Nanobody design against CcmA

The target was the cell shape determination protein CcmA from Sphingomonas, possibly a single domain of it.

Target sequence: MENIAGIINESVVVDHDTDLGGIVNGNVTVNPGCLLRLGGIVGGDVILQPGARLHMTGILNGRVVHV

Starting nanobody, numbered sequentially along the chain: QVQLQESGGGLVAAGGSLRLSCAASGNTDSILAVGWYRQAPGKERELVASITSDGRIAYADSVKGRFTISRDNAKNTVYLAMASLKPEDTAVYYCAAWVLVDYDDDNNFKNNDLYWGQGTQVTVSS

Here is the predicted structure of the unmutated complex.
Amino acid sequence: MENIAGIINESVVVDHDTDLGGIVNGNVTVNPGCLLRLGGIVGGDVILQPGARLHMTGILNGRVVHV
Amino acid sequence: QVQLQESGGGLVAAGGSLRLSCAASGNTDSILAVGWYRQAPGKERELVASITSDGRIAYADSVKGRFTISRDNAKNTVYLAMASLKPEDTAVYYCAAWVLVDYDDDNNFKNNDLYWGQGTQVTVSS
């Protein structure tokens, strides 16, 4: 489980299970089969690829997009 | 409804300090988090510091160690203390608040609106 605690001012790709306690000021794309635990803030959309999972307790300004 | 008013900007020499204030009014009990964004000429707006209602603080790497975000709940005010200022810190600084609208039990999701202040100019001269 990777941990992101700071602020990233660009879009990111999550390519393994990740705990996001910080902030992404951009989109977050979750690769197939990966879990995103979002306790922090995402300023854009969360994009879930096939088999990706989202556990949301934080703040999302955009939408959850399933592809 | 939440209104945000920034203050404390101005002209300062490189290496100097400023303290920005963000005073919140209206439905302030519904604020989930407050952040400081900045926008330099010709650049996109970037988030530099944030504080959640439960006290979690985050910084962008570009300001870490130089900027400090804090909150005075009695005054409904969030501060950004900026030290060791560089010309690259020149920007309009905006306070923003994530405000709860409702809770989506089906998706365990906090629906929110983002509210903005009008901005305060910080200019750091070399």

All structures and binding outcomes here were predicted from models of the complex, and none was measured.

Round 1. With S50W and W98I together, the predicted grip on the target loosened, and the starting design remained the current lead. The binder's Ser50, in CDR2, had only grazed target Ile7 and Ile23, while its Trp98, in CDR3, had packed against target Ile41 and Ile59 and hydrogen-bonded to Asn61. The variant could not be placed reliably on the target. Crowding at position 50 or loss of the broad ring at 98 could have been responsible.

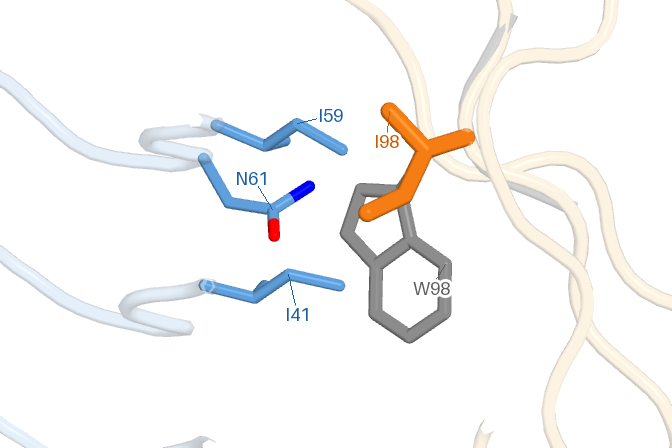
W98I, with the variant laid onto the earlier pose, showing the old side chain in gray, the new in orange, and target Ile41, Ile59 and Asn61 in blue. In every panel, a dashed line is a polar contact in that particular model; the text goes by what most predictions agree on, which may be fewer bonds.

Round 2. The W98H variant was predicted to perform worse than the current lead and was dropped. No dependable pose emerged. Histidine retained an aromatic ring and could still donate a hydrogen bond, but it was smaller and more polar. This suggested that covering target Ile41 and Ile59 took the larger nonpolar face of tryptophan.

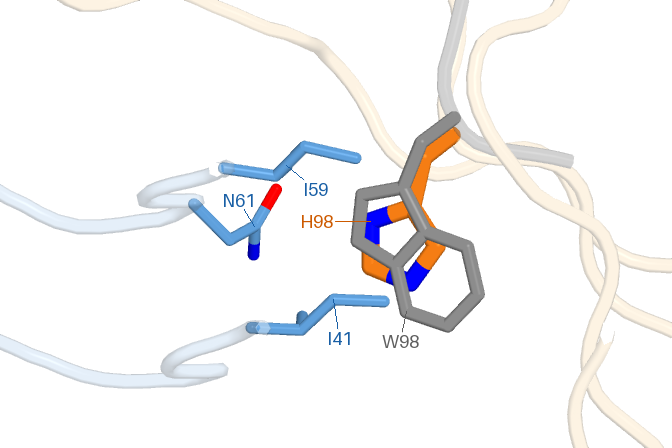
W98H beside target Ile41, Ile59 and Asn61.

Round 3. It seemed from the prediction that the variant with S50W and R56E bound less strongly than the current lead, so it was set aside. The binder's Arg56, in CDR2, had hydrogen-bonded to the backbone of target Gly39. Glutamate could not donate such a bond to a carbonyl, and tryptophan again added bulk at position 50. With both changed and the pose uncertain, neither could be singled out.

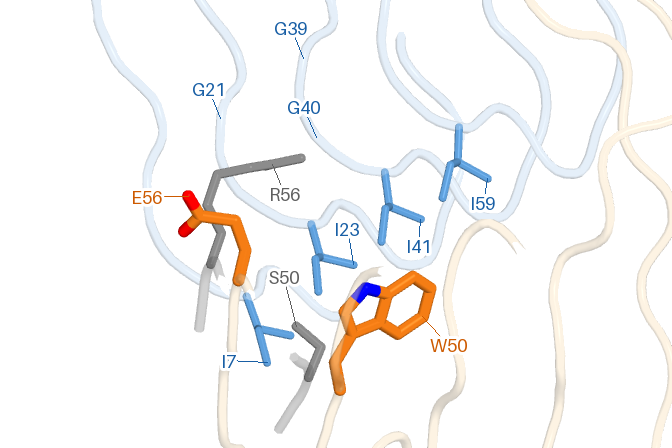
S50W and R56E near target Ile7, Ile23, Gly39 and Ile41.

Round 4. For T52R, the computed verdict was a gain, and the variant became the current lead. The binder's Thr52, in CDR2, had made no consistent contact, whereas Arg52 hydrogen-bonded to the backbone of target Gly39. Glycine-rich loops offer mostly backbone to a partner, and a long side chain tipped with hydrogen-bond donors probably suited this one.

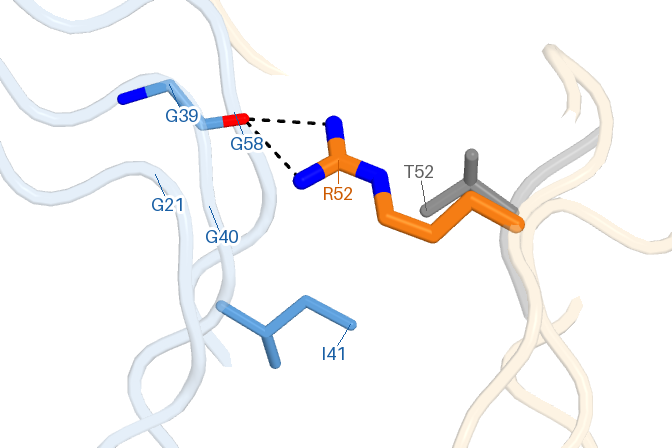
T52R near target Gly21, Gly39, Gly40 and Ile41.

Round 5. With K110R, the modelled grip neither tightened nor loosened, and the current lead kept its lysine. The binder's Lys110, in CDR3, had only brushed target Leu60, while Arg110 hydrogen-bonded to the backbone of target Thr57. The new bond brought no evident benefit, perhaps because it merely replaced bonds to water.

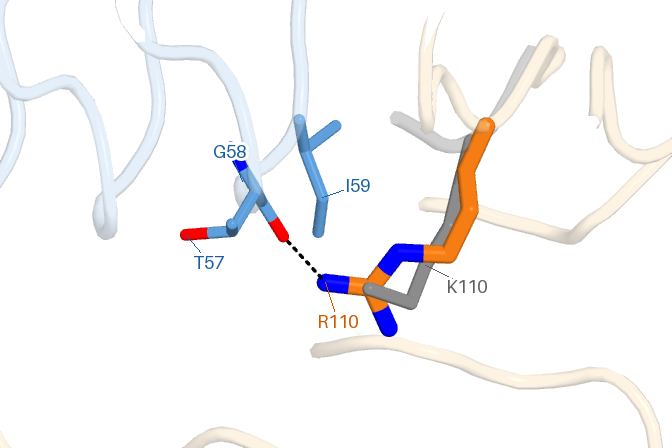
K110R beside target Thr57, Gly58 and Ile59.

Round 6. Against the target, Y59V was predicted to fare worse than the current lead, and it was discarded. The binder's Tyr59, in CDR2, had formed a backbone-to-backbone hydrogen bond with target Ile7, and the variant had no trustworthy pose. Valine could in principle make the same bond, so that contact did not explain the result. The tyrosine ring may have helped hold the binder's own backbone in place.

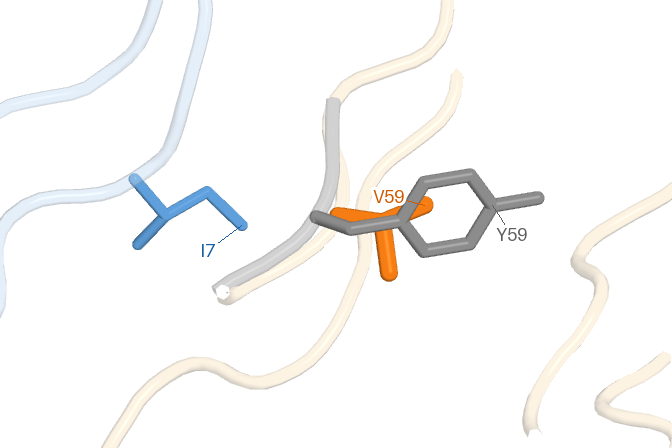
Y59V beside target Ile7.

Round 7. The variant with R56K and N112S appeared in the model to bind far more strongly than the current lead, and it took over. At binder position 56, the hydrogen bond moved from the backbone of target Gly39 to that of Gly21. In CDR3, Ser112 kept the bond that Asn112 had made to the backbone of target Leu60, added a backbone-to-backbone bond there, and bonded through its own backbone to target Asn61. The binder's Phe109 also gained packing on target Thr57, while its Lys110 packed on target Ile59 and paired backbones with Leu60. The shorter serine may have let CDR3 settle closer, although the credit belonged to the two substitutions jointly.

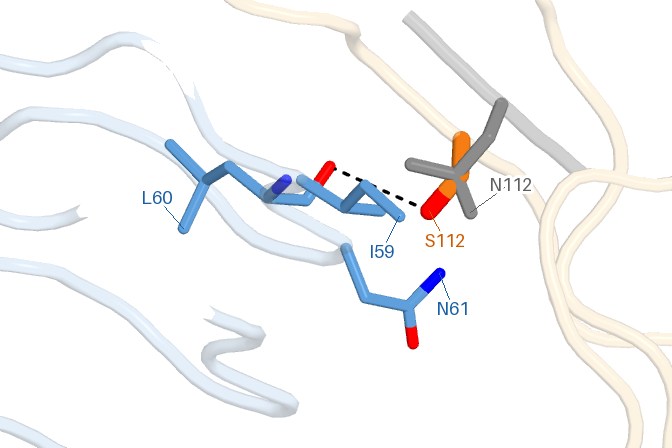
N112S beside target Ile59, Leu60 and Asn61.

Round 8. The computed verdict on A58I was a large loss, and the alanine stayed. The binder's Ala58, in CDR2, had packed against target Ile7, and Ile58 spread across target Gly6, Ile7, Gly22 and Ile23. Meanwhile, the binder's Phe109 lost its packing on target Thr57, and its Lys110 lost that on target Ile59. The branched side chain probably acted as a wedge, making more contact locally while shifting CDR3 out of position.

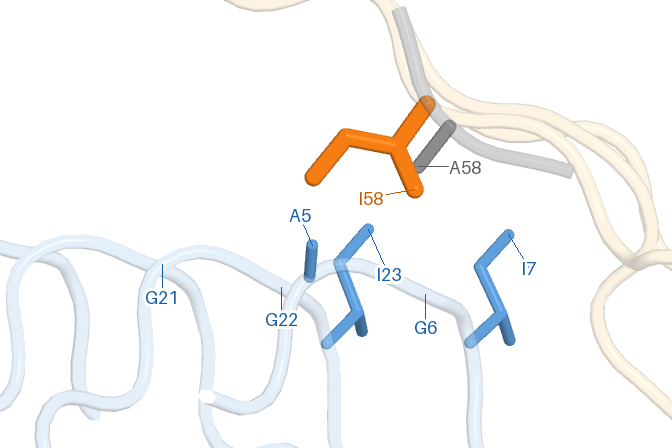
A58I among target Gly6, Ile7, Gly22 and Ile23.

Round 9. With A33K and Y59E, the predicted grip loosened greatly, and neither substitution was kept. In the current lead, Ala33 of CDR1 lightly touched target Ile41, and the binder's Tyr59 now only skimmed target Gly6 and Ile7. The variant's placement was unreliable. Each substitution put a charge near nonpolar surface, where shedding water would be costly, but their effects could not be separated.

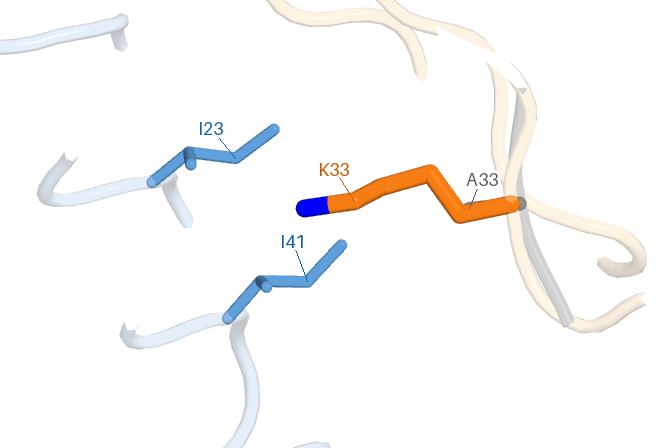
A33K near target Ile23 and Ile41, with the variant laid onto the earlier pose.

Round 10. The L114I variant performed worse than the current lead in the prediction and was not retained. The binder's Leu114, in CDR3, had scarcely reached target Asn61. Ile114 packed against it, but the binder's Ser112 lost a hydrogen bond to the backbone of target Leu60. Branching next to the main chain may have nudged the loop, trading a useful bond for nonpolar contact with a polar residue.

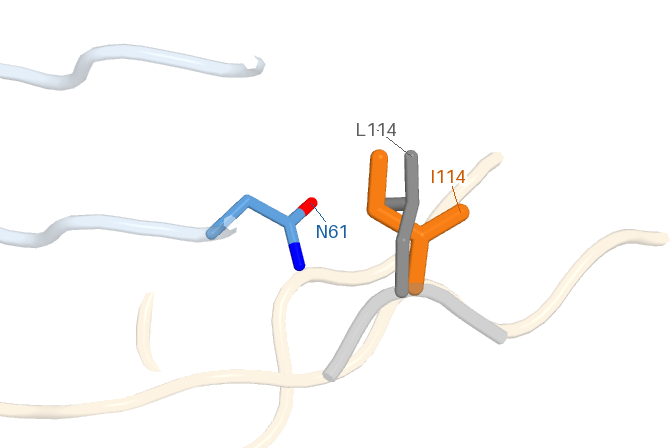
L114I beside target Asn61.

Round 11. The model suggested that L32P bound less strongly than the current lead, so the leucine was kept. Both residues packed against target Ile59 from CDR1, and the binder's Ala58 gained contact with target Gly6. However, the binder's Phe109 came off target Thr57, and its Ser112 lost hydrogen bonds to target Leu60 and Asn61. Proline's rigid ring may have altered how the binder sat, with the cost appearing in CDR3.

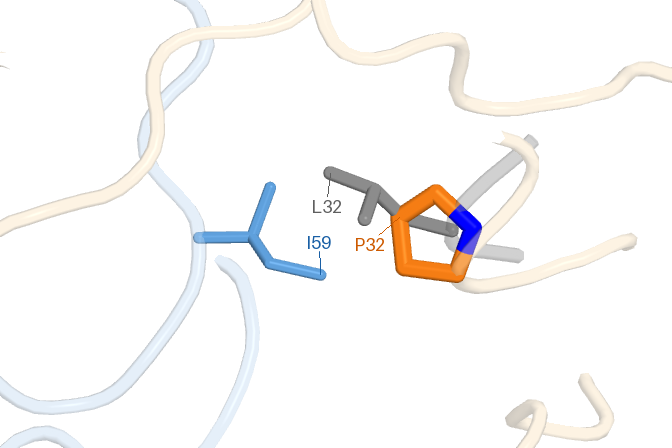
L32P beside target Ile59.

Round 12. For S50Q with S112N, the predicted verdict was a large loss, leaving the current lead unchanged. The binder's Ser50 had lain just within reach of target Ile7 and Ile23, and its Ser112 had bonded to target Leu60 and Asn61. No convincing pose was found. The result fitted a preference for small residues at both positions, without showing which mattered more.

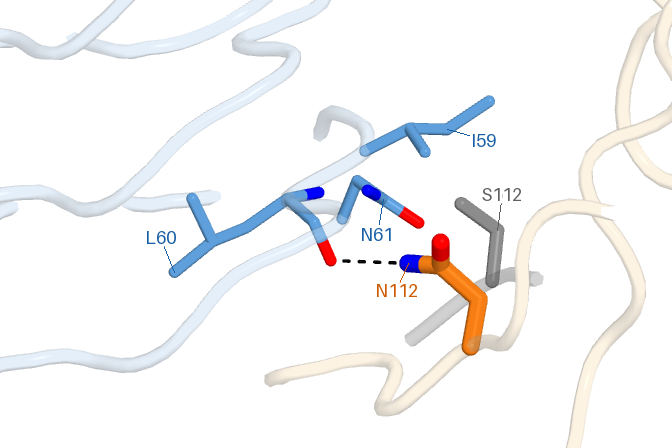
S112N beside target Ile59, Leu60 and Asn61.

Round 13. With S50A, the modelled grip tightened, and the variant became the current lead. Like the serine, Ala50 made only glancing contact with target Ile7 and Ile23. The binder's Ala58 gained packing on target Ile23, although its Lys110 lost packing on target Ile59. Removing a hydroxyl beside two isoleucines plausibly made this hydrophobic patch easier to bury.

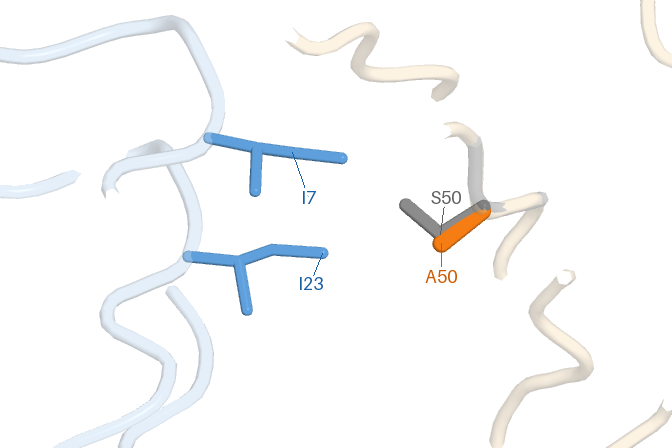
S50A beside target Ile7 and Ile23.

Round 14. The S112P variant was expected to perform worse than the current lead and was dropped. The binder's Ser112 had hydrogen-bonded to target Leu60 and Asn61 through both its backbone and its side chain. Pro112 only packed against target Ile59 and Asn61. Proline has neither a backbone NH nor a hydroxyl, and its packing apparently could not replace the lost bonds.

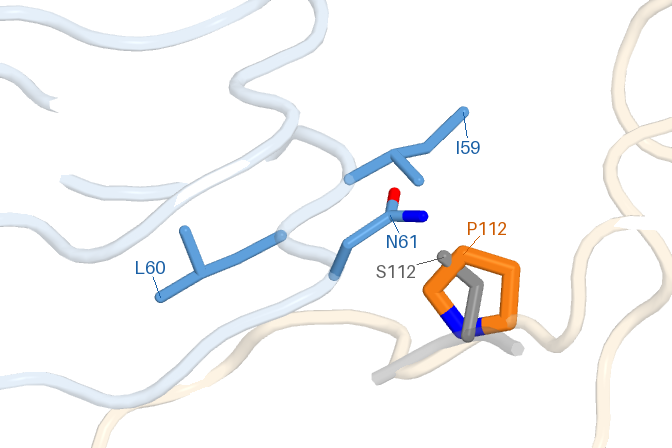
S112P beside target Ile59, Leu60 and Asn61.

Round 15. It seemed that N111K bound about as strongly in the model as the current lead, which kept its asparagine. The binder's Asn111, in CDR3, had grazed target Leu60 and Gly62, and Lys111 grazed only Leu60. With so little contact at this stage, the side chain probably had little to gain or lose.

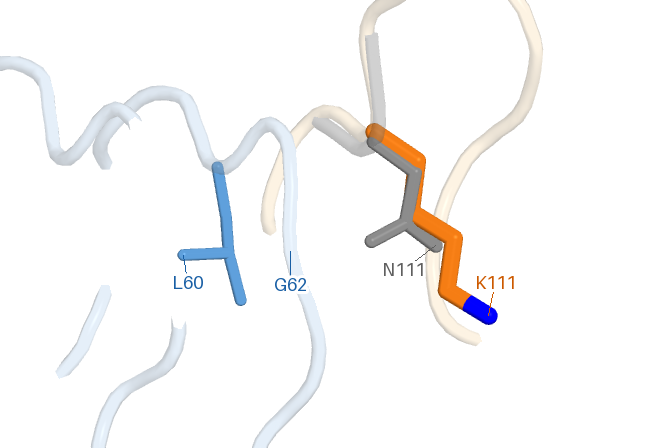
N111K near target Leu60 and Gly62.

Round 16. The computed verdict on F109L was a gain, making this variant the current lead. The binder's Phe109, in CDR3, had packed against target Met56, Thr57, Leu60 and Val64. Leu109 kept just Met56 and Val64, both in strands, while the binder's Lys110 gained packing on target Asn61. The smaller aliphatic side chain may have fitted this hydrophobic surface more comfortably and let the loop adjust.

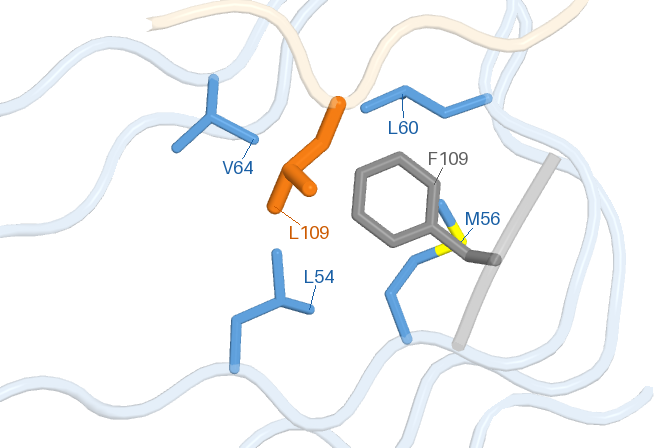
F109L among target Leu54, Met56, Leu60 and Val64, with the old binder laid onto the new pose.

Round 17. With A50Y, the predicted grip loosened sharply, and the alanine was retained. Tyr50 packed against target Ile7 and Ile23, which Ala50 had only brushed, and the binder's Trp98 regained a hydrogen bond to target Asn61. Yet the binder's Ala58 came off target Ile23, its Tyr59 lost the backbone bond to target Ile7, and its Leu109 left target Val64. The ring probably propped the surfaces apart, consistent with the poor predictions for every variant carrying a large residue here.

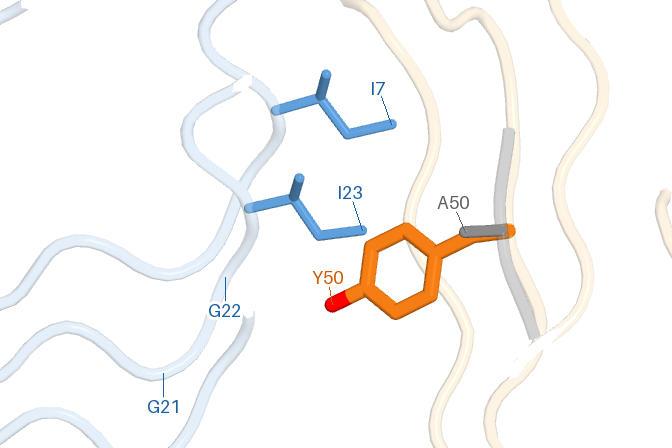
A50Y among target Ile7, Gly21, Gly22 and Ile23.

The best design overall came from round 16. It carried S50A, T52R, R56K, F109L and N112S, had a confidently modelled interface, and was predicted to bind far better than the starting nanobody.

Final sequence: QVQLQESGGGLVAAGGSLRLSCAASGNTDSILAVGWYRQAPGKERELVAAIRSDGKIAYADSVKGRFTISRDNAKNTVYLAMASLKPEDTAVYYCAAWVLVDYDDDNNLKNSDLYWGQGTQVTVSS

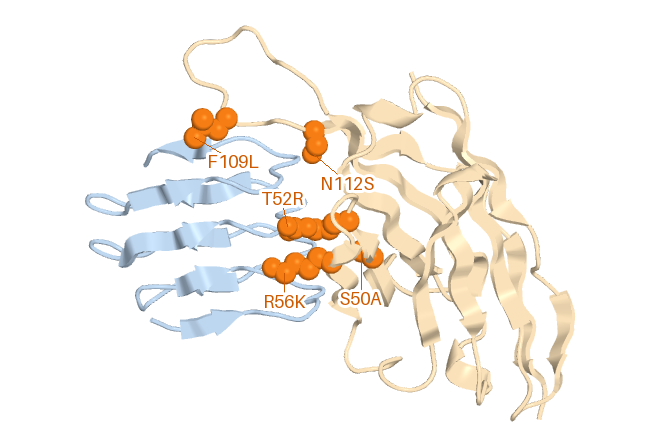
The whole final complex, with the target in pale blue, the binder in pale orange, and side chains that differ from the start as orange spheres.

The predictions favored matching side-chain size to each hydrophobic patch. At target Ile7 and Ile23, that meant small alanines at binder positions 50 and 58, alongside the framework's Leu47. Target Ile41 and Ile59 suited the broad ring of binder Trp98, with Leu32 also resting on Ile59, and target Met56 and Val64 suited leucine at binder position 109.

The favored polar contacts went largely to the target's backbone. Binder Arg52 reached target Gly39, binder Tyr59 paired backbones with target Ile7, and CDR3 residues 110 to 112 and 114 bonded along target Gly58, Leu60 and Asn61. A small, hydrogen-bonding serine suited position 112, though its gain came together with Lys56, which held no steady contact in the final model.

The predictions argued against bulk at binder positions 50 and 58, proline at 32 or 112, isoleucine at 114, and the replacements tried for Trp98 and Tyr59. Extra contact at one position was a poor trade when it disturbed packing or backbone hydrogen bonds elsewhere.